Editing a nanobody against a Veillonella DUF2262 domain-containing protein

Target, the DUF2262 domain-containing protein (possibly one domain of it): AFNTIDNFKAFEQRISAYISETLLDLANDWLDNDDQDPITADVFAKRITMGELAFRNDGTIEVYYDDDDIFWGHCIIAHIDADGNPVDADIAG

Starting nanobody, numbered sequentially along the chain: EVQLVESGGGLVQAGGSLRLSCAASGFDFEFSKPTWYRQAPGKEREWVAAIFSKGTANYADSVKGRFTISRDNSKNTVYLQMNSLKPEDTAVYYCNVKYPGPGYRLNDYWGQGTQVTVSS

All structures here are computed, and whether an edit strengthens, weakens or maintains binding is likewise a prediction, not a measurement.

1. The template, meaning the best design so far, is at first the starting nanobody. What happens with asparagine in place of its CDR2 residue Phe52, which rests against target Asp69 and Trp72? Result: The edit is predicted to be deleterious. The mutant cannot be placed reliably on the target, perhaps because a small amide cannot replace the ring's broad surface.

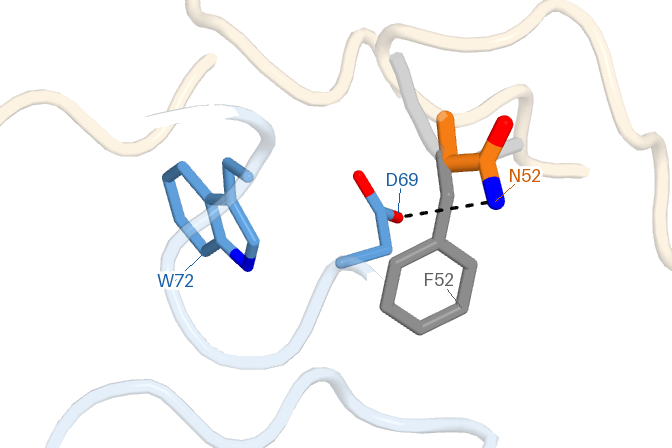
Asparagine in place of Phe52 near target Asp69 and Trp72, with the old side chain gray, the new one orange and target residues blue. Only one of the repeated predictions is pictured each time, with dashes for its possible hydrogen bonds; the discussion ignores those that don't recur across predictions.

2. CDR1 Phe31 lies against target Gly73, His74 and Gly93. CDR3 Tyr104 touches target Leu26, Trp30 and Ile91, hydrogen-bonding to the last two. What about leucine in place of Phe31 together with histidine in place of Tyr104? Result: The modelled interface improves, and this mutant becomes the template. Leu31 keeps the same neighbours. His104 retains the backbone bond to Trp30 but no longer leans on that residue, and trades the bond to Ile91 for one to target Asp90. That pairing may help, but neither edit can be credited alone.

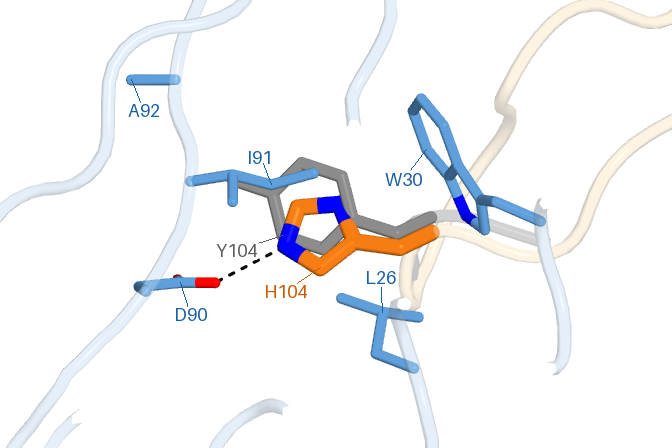
Histidine in place of Tyr104, with target Leu26, Trp30, Asp90 and Ile91.

3. How does tyrosine fare in place of binder Phe52, the neighbour of target Asp69 and Trp72? Result: Predicted affinity is higher, so Tyr52 joins the template. It keeps both contacts and adds hydrogen bonds to target Asp35 and Gln36. The hydroxyl probably reaches this polar loop while the ring goes on doing its old job.

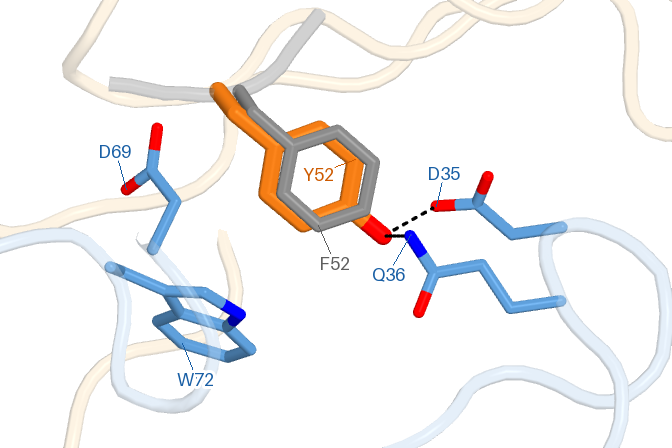
Tyrosine in place of Phe52, with target Asp35, Gln36, Asp69 and Trp72.

4. CDR2 Asn58 hydrogen-bonds to target Asp35. What follows from aspartate in place of Asn58? Result: The mutant is inferior by the score and is dropped. Asp58 makes no lasting contact, and binder Tyr52 loses its bond to target Gln36. A hydrogen-bond donor has become a negative charge, which Asp35 probably repels.

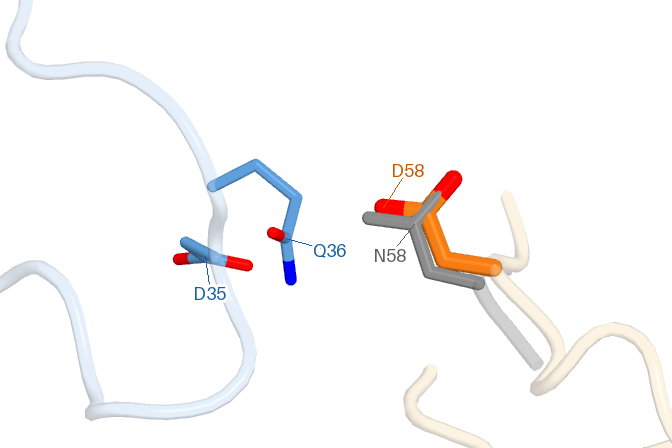
Aspartate in place of Asn58, with target Asp35 and Gln36.

5. CDR2 Ser53 touches target Trp72 and bonds through its backbone to target Asp69. What does phenylalanine do in place of Ser53? Result: The edit is predicted to be strongly deleterious, and the template stands. No dependable binding geometry emerges; a bulky ring likely has no room where serine sits.

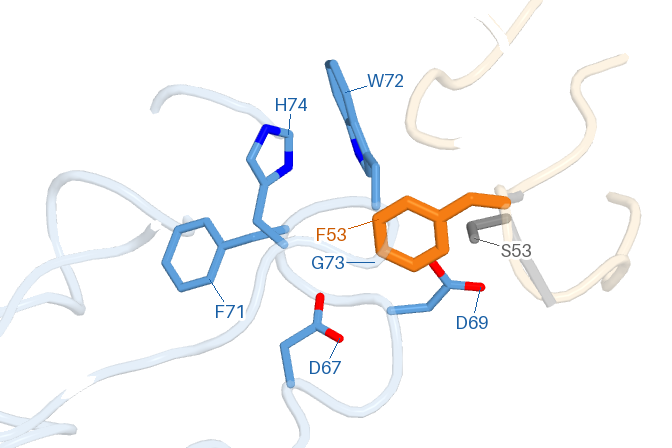
Phenylalanine in place of Ser53, laid onto the earlier design's pose, near target Asp69, Phe71 and Trp72.

6. Binder Tyr52 spans target Asp35, Gln36, Asp69 and Trp72. What about valine in place of Tyr52? Result: The modelled interface deteriorates, so tyrosine stays. Valine still meets Asp69 and Trp72 but loses Asp35 and Gln36, presumably for want of length and a hydroxyl. Gains elsewhere, including a salt bridge from binder Lys54 to target Asp67, do not compensate.

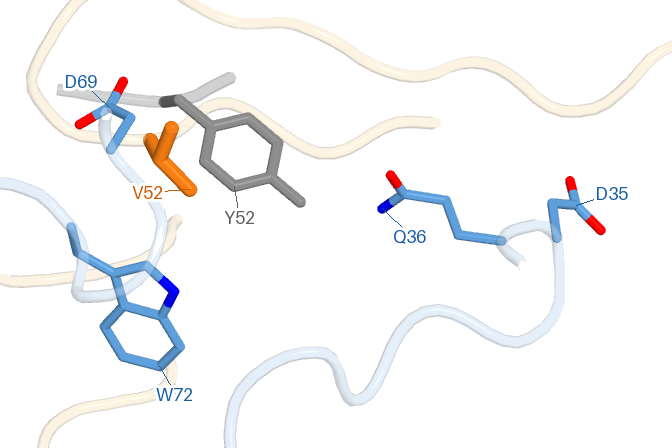
Valine in place of Tyr52, with target Asp35, Gln36, Asp69 and Trp72.

7. CDR3 Tyr99 has no consistent contact with the target. What comes of arginine in place of Tyr99? Result: The edit is predicted to be beneficial and enters the template. Arg99 makes no consistent contact either, so contacts do not explain the gain. Long-range attraction to this acidic target is one possibility.

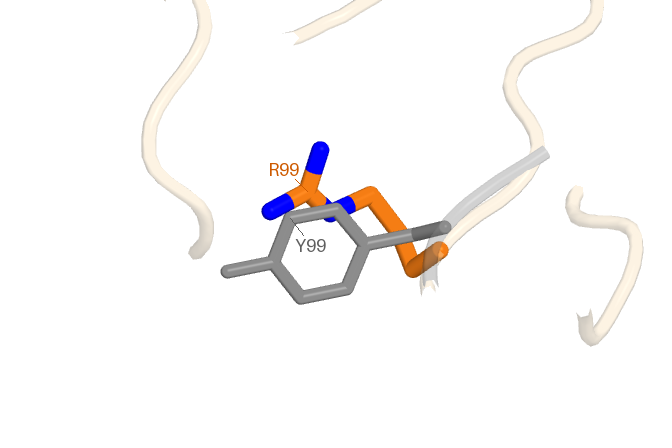
Arginine in place of Tyr99, with no target residue close enough to be drawn.

8. What happens with leucine in place of binder Tyr52, which bonds to target Asp35 and Gln36 and touches Asp69 and Trp72? Result: Predicted affinity is much lower, and the template is kept. Leu52 retains only Asp69, while binder Lys33 and Asn58 also lose their bonds to Asp35. Hydrophobic bulk alone seems insufficient, and tyrosine may help hold the neighbouring polar network together.

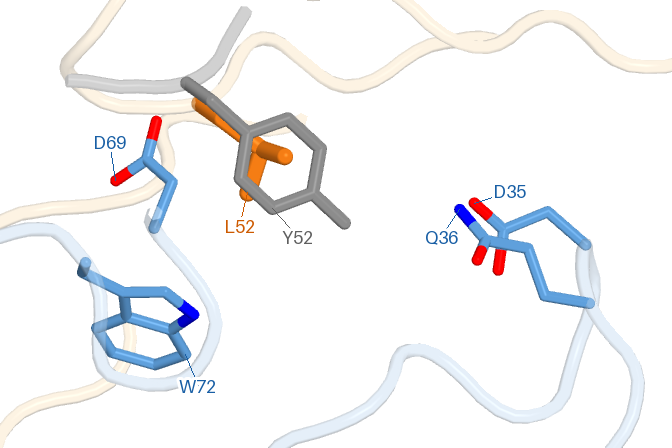
Leucine in place of Tyr52, with target Asp35, Gln36, Asp69 and Trp72.

9. CDR3 Pro100 sits against target Trp30. How does methionine fare in place of Pro100? Result: The mutant is far inferior by the score and is set aside. Its position on the target is uncertain. Proline restricts the backbone, so removing it may loosen the loop.

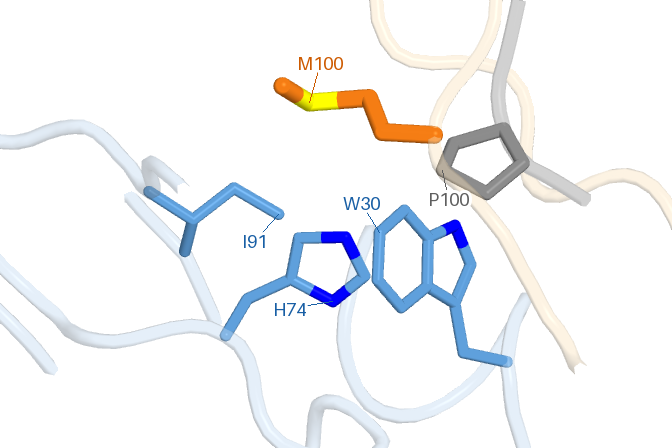
Methionine in place of Pro100, with target Trp30, His74 and Ile91.

10. Binder Leu31 covers target Gly73, His74 and Gly93, while binder His104 touches target Leu26 and Ile91 and bonds to Trp30 and Asp90. What about glycine in place of Leu31 with tyrosine in place of His104? Result: The modelled interface deteriorates sharply, and neither edit is kept. Gly31 only grazes target Trp72 and His74, and Tyr104 resumes its original contacts, without Asp90. Either the uncovered patch or the missing bond could be responsible.

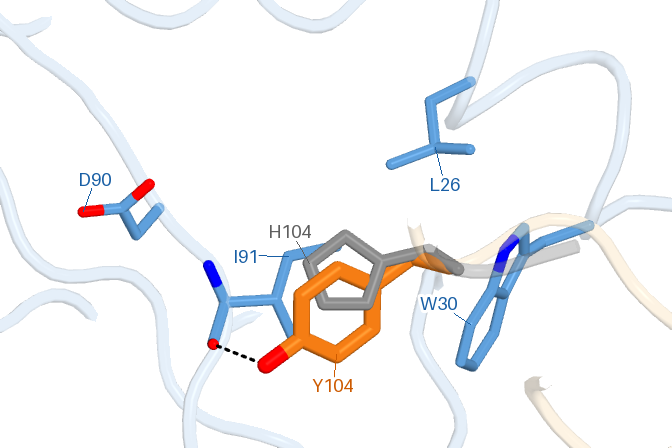
Tyrosine in place of His104, with target Leu26, Trp30, Asp90 and Ile91.

11. CDR1 Glu30 just brushes target Trp72, and binder His104 bonds to target Trp30 and Asp90. What follows from phenylalanine in place of Glu30 plus leucine in place of His104? Result: The pair is predicted to be highly deleterious, leaving the template unchanged. No trustworthy complex is obtained. Leucine's side chain cannot hydrogen-bond to Asp90, but Phe30 may contribute too.

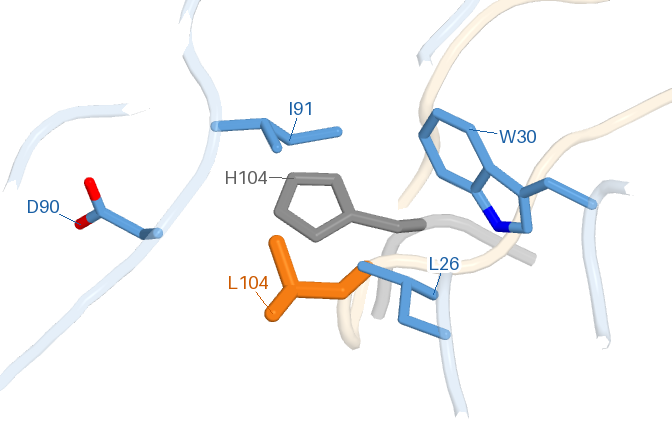
Leucine in place of His104, with target Leu26, Trp30, Asp90 and Ile91.

12. What does asparagine do in place of binder Pro100, beside target Trp30? Result: Predicted affinity is far lower, so proline remains. The mutant's placement is again unresolved. With polar and nonpolar replacements both faring badly, proline's rigidity or compact shape probably matters.

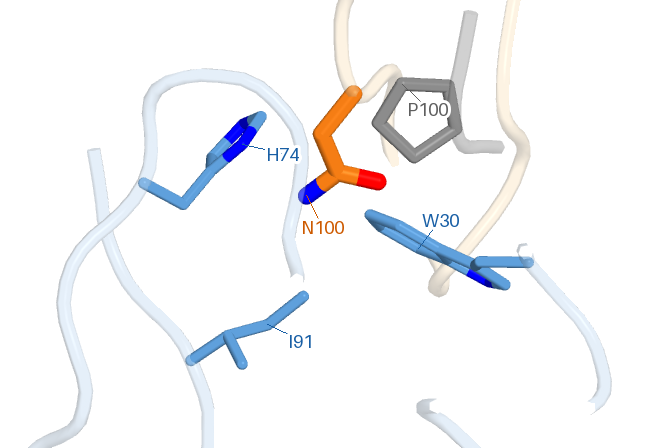
Asparagine in place of Pro100, with target Trp30, His74 and Ile91.

13. CDR2 Gly55 makes only slight contact with target Asp69. How does lysine fare in place of Gly55? Result: By the score, the mutant is inferior and is not retained. Lys55 finds no stable partner, and binder Tyr37 loses its bond to target Asp32. The turn may need glycine's backbone freedom, and added positive charge evidently does not help everywhere.

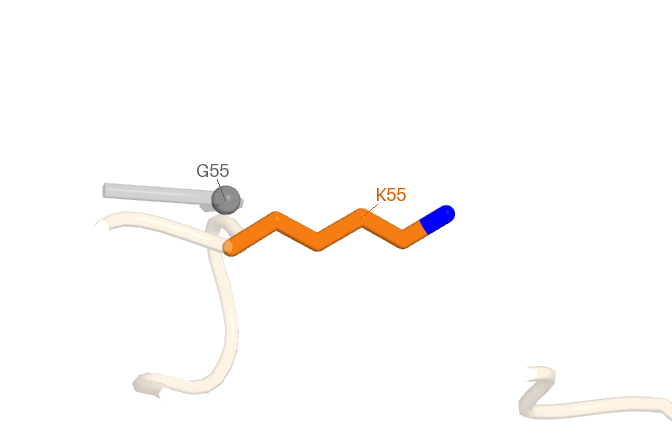
Lysine in place of Gly55, with no target residue close enough to be drawn.

14. CDR1 Ser32 lightly touches target Trp72. What happens with leucine in place of Ser32? Result: The modelled interface deteriorates markedly, and serine stays. Leu32 gains no contact, while binder Lys33 loses its salt bridge to target Asp35 and binder Ser53 its backbone bond to target Asp69. The larger side chain may displace these neighbours.

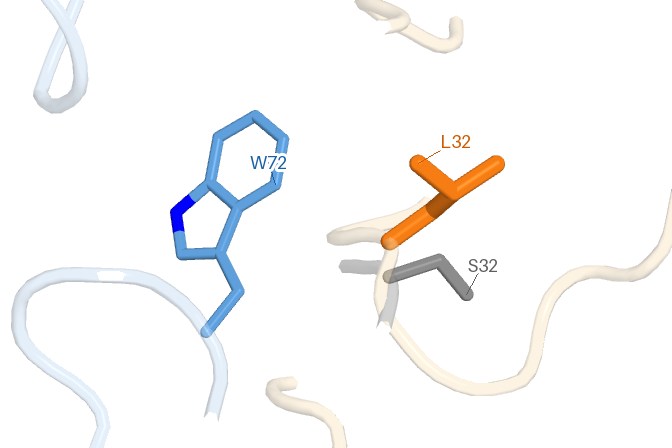
Leucine in place of Ser32, with target Trp72.

15. Binder Gly55 skims target Asp69, and CDR3 Leu106 lies against target Trp30 and Trp72. What about glutamine in place of Gly55 with arginine in place of Leu106? Result: Together they are predicted to be strongly deleterious and are discarded. The model settles on no reliable arrangement. A charge may suit the two tryptophans less well than leucine does, but losing the glycine could also matter.

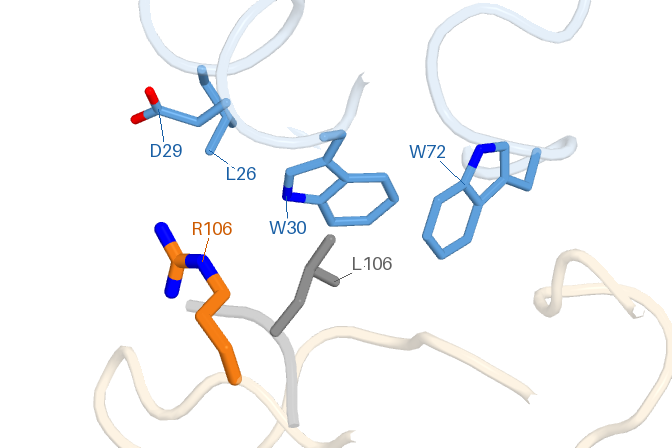
Arginine in place of Leu106, laid onto the earlier design's pose, with target Leu26, Asp29, Trp30 and Trp72.

16. What comes of methionine in place of binder Leu31, which meets target Gly73, His74 and Gly93? Result: Predicted affinity is lower, and leucine is retained. Met31 holds only His74, suggesting that a slender, flexible chain covers the glycines less well than a branched or aromatic one.

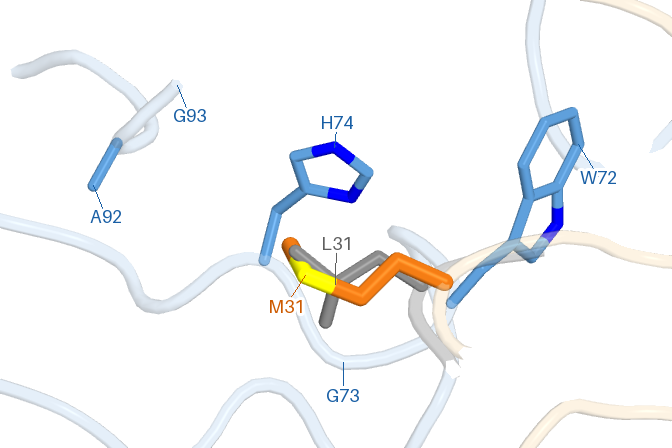
Methionine in place of Leu31, with target Gly73, His74 and Gly93.

17. CDR2 Lys54 forms a salt bridge with target Asp66 and a backbone bond to target Asp69. How does asparagine fare in place of Lys54? Result: The mutant is inferior by the score, so lysine stays. Asn54 keeps the backbone bond and adds another bond to Asp69, but loses the salt bridge. Charge and reach apparently count for more here.

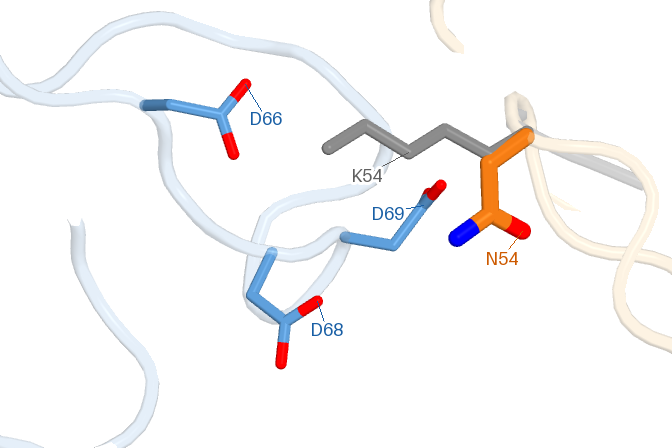
Asparagine in place of Lys54, with target Asp66, Asp68 and Asp69.

The best design overall is mutant 7, carrying Leu31, Tyr52, Arg99 and His104. It is far superior to the start by the score, and its interface is predicted with confidence.

Final sequence: EVQLVESGGGLVQAGGSLRLSCAASGFDFELSKPTWYRQAPGKEREWVAAIYSKGTANYADSVKGRFTISRDNSKNTVYLQMNSLKPEDTAVYYCNVKRPGPGHRLNDYWGQGTQVTVSS

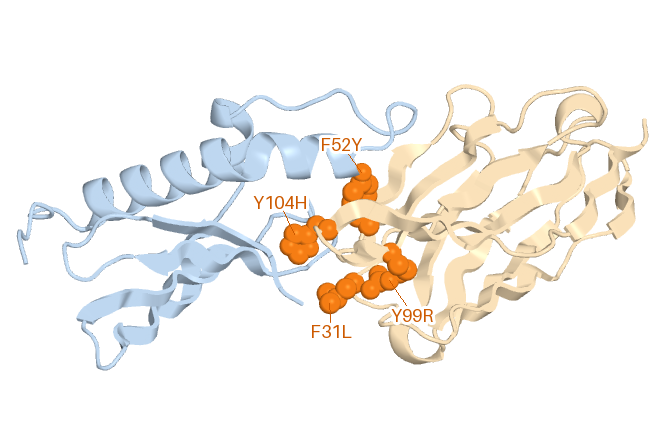
The final complex, with the target pale blue, the binder pale orange and side chains that differ from the start as orange spheres.

What does this target want from a binder? On its hydrophobic surface, the predictions favor binder Pro100 and Leu106 against target Trp30, with Leu106 also reaching Trp72, and leucine at binder position 31 over target Gly73, His74 and Gly93. Binder His104 offers a bond to target Asp90, although it is never tested alone.

At the target's acidic residues, the predictions favor hydrogen-bond donors and well-placed positive charges. Binder Tyr52 combines a ring for Trp72 with a hydroxyl for Asp35 and Gln36. Binder Lys33 and Asn58 also engage Asp35, Lys54 pairs with Asp66, and framework Tyr37 and Trp47 meet Asp32, Asp34 and Asp35. Binder Arg99 is favored without direct contact.

The predictions argue against enlarging binder Ser32, Ser53 or Gly55, replacing Pro100, removing the ring at position 52 or the charge at 54, and putting an acid opposite target Asp35.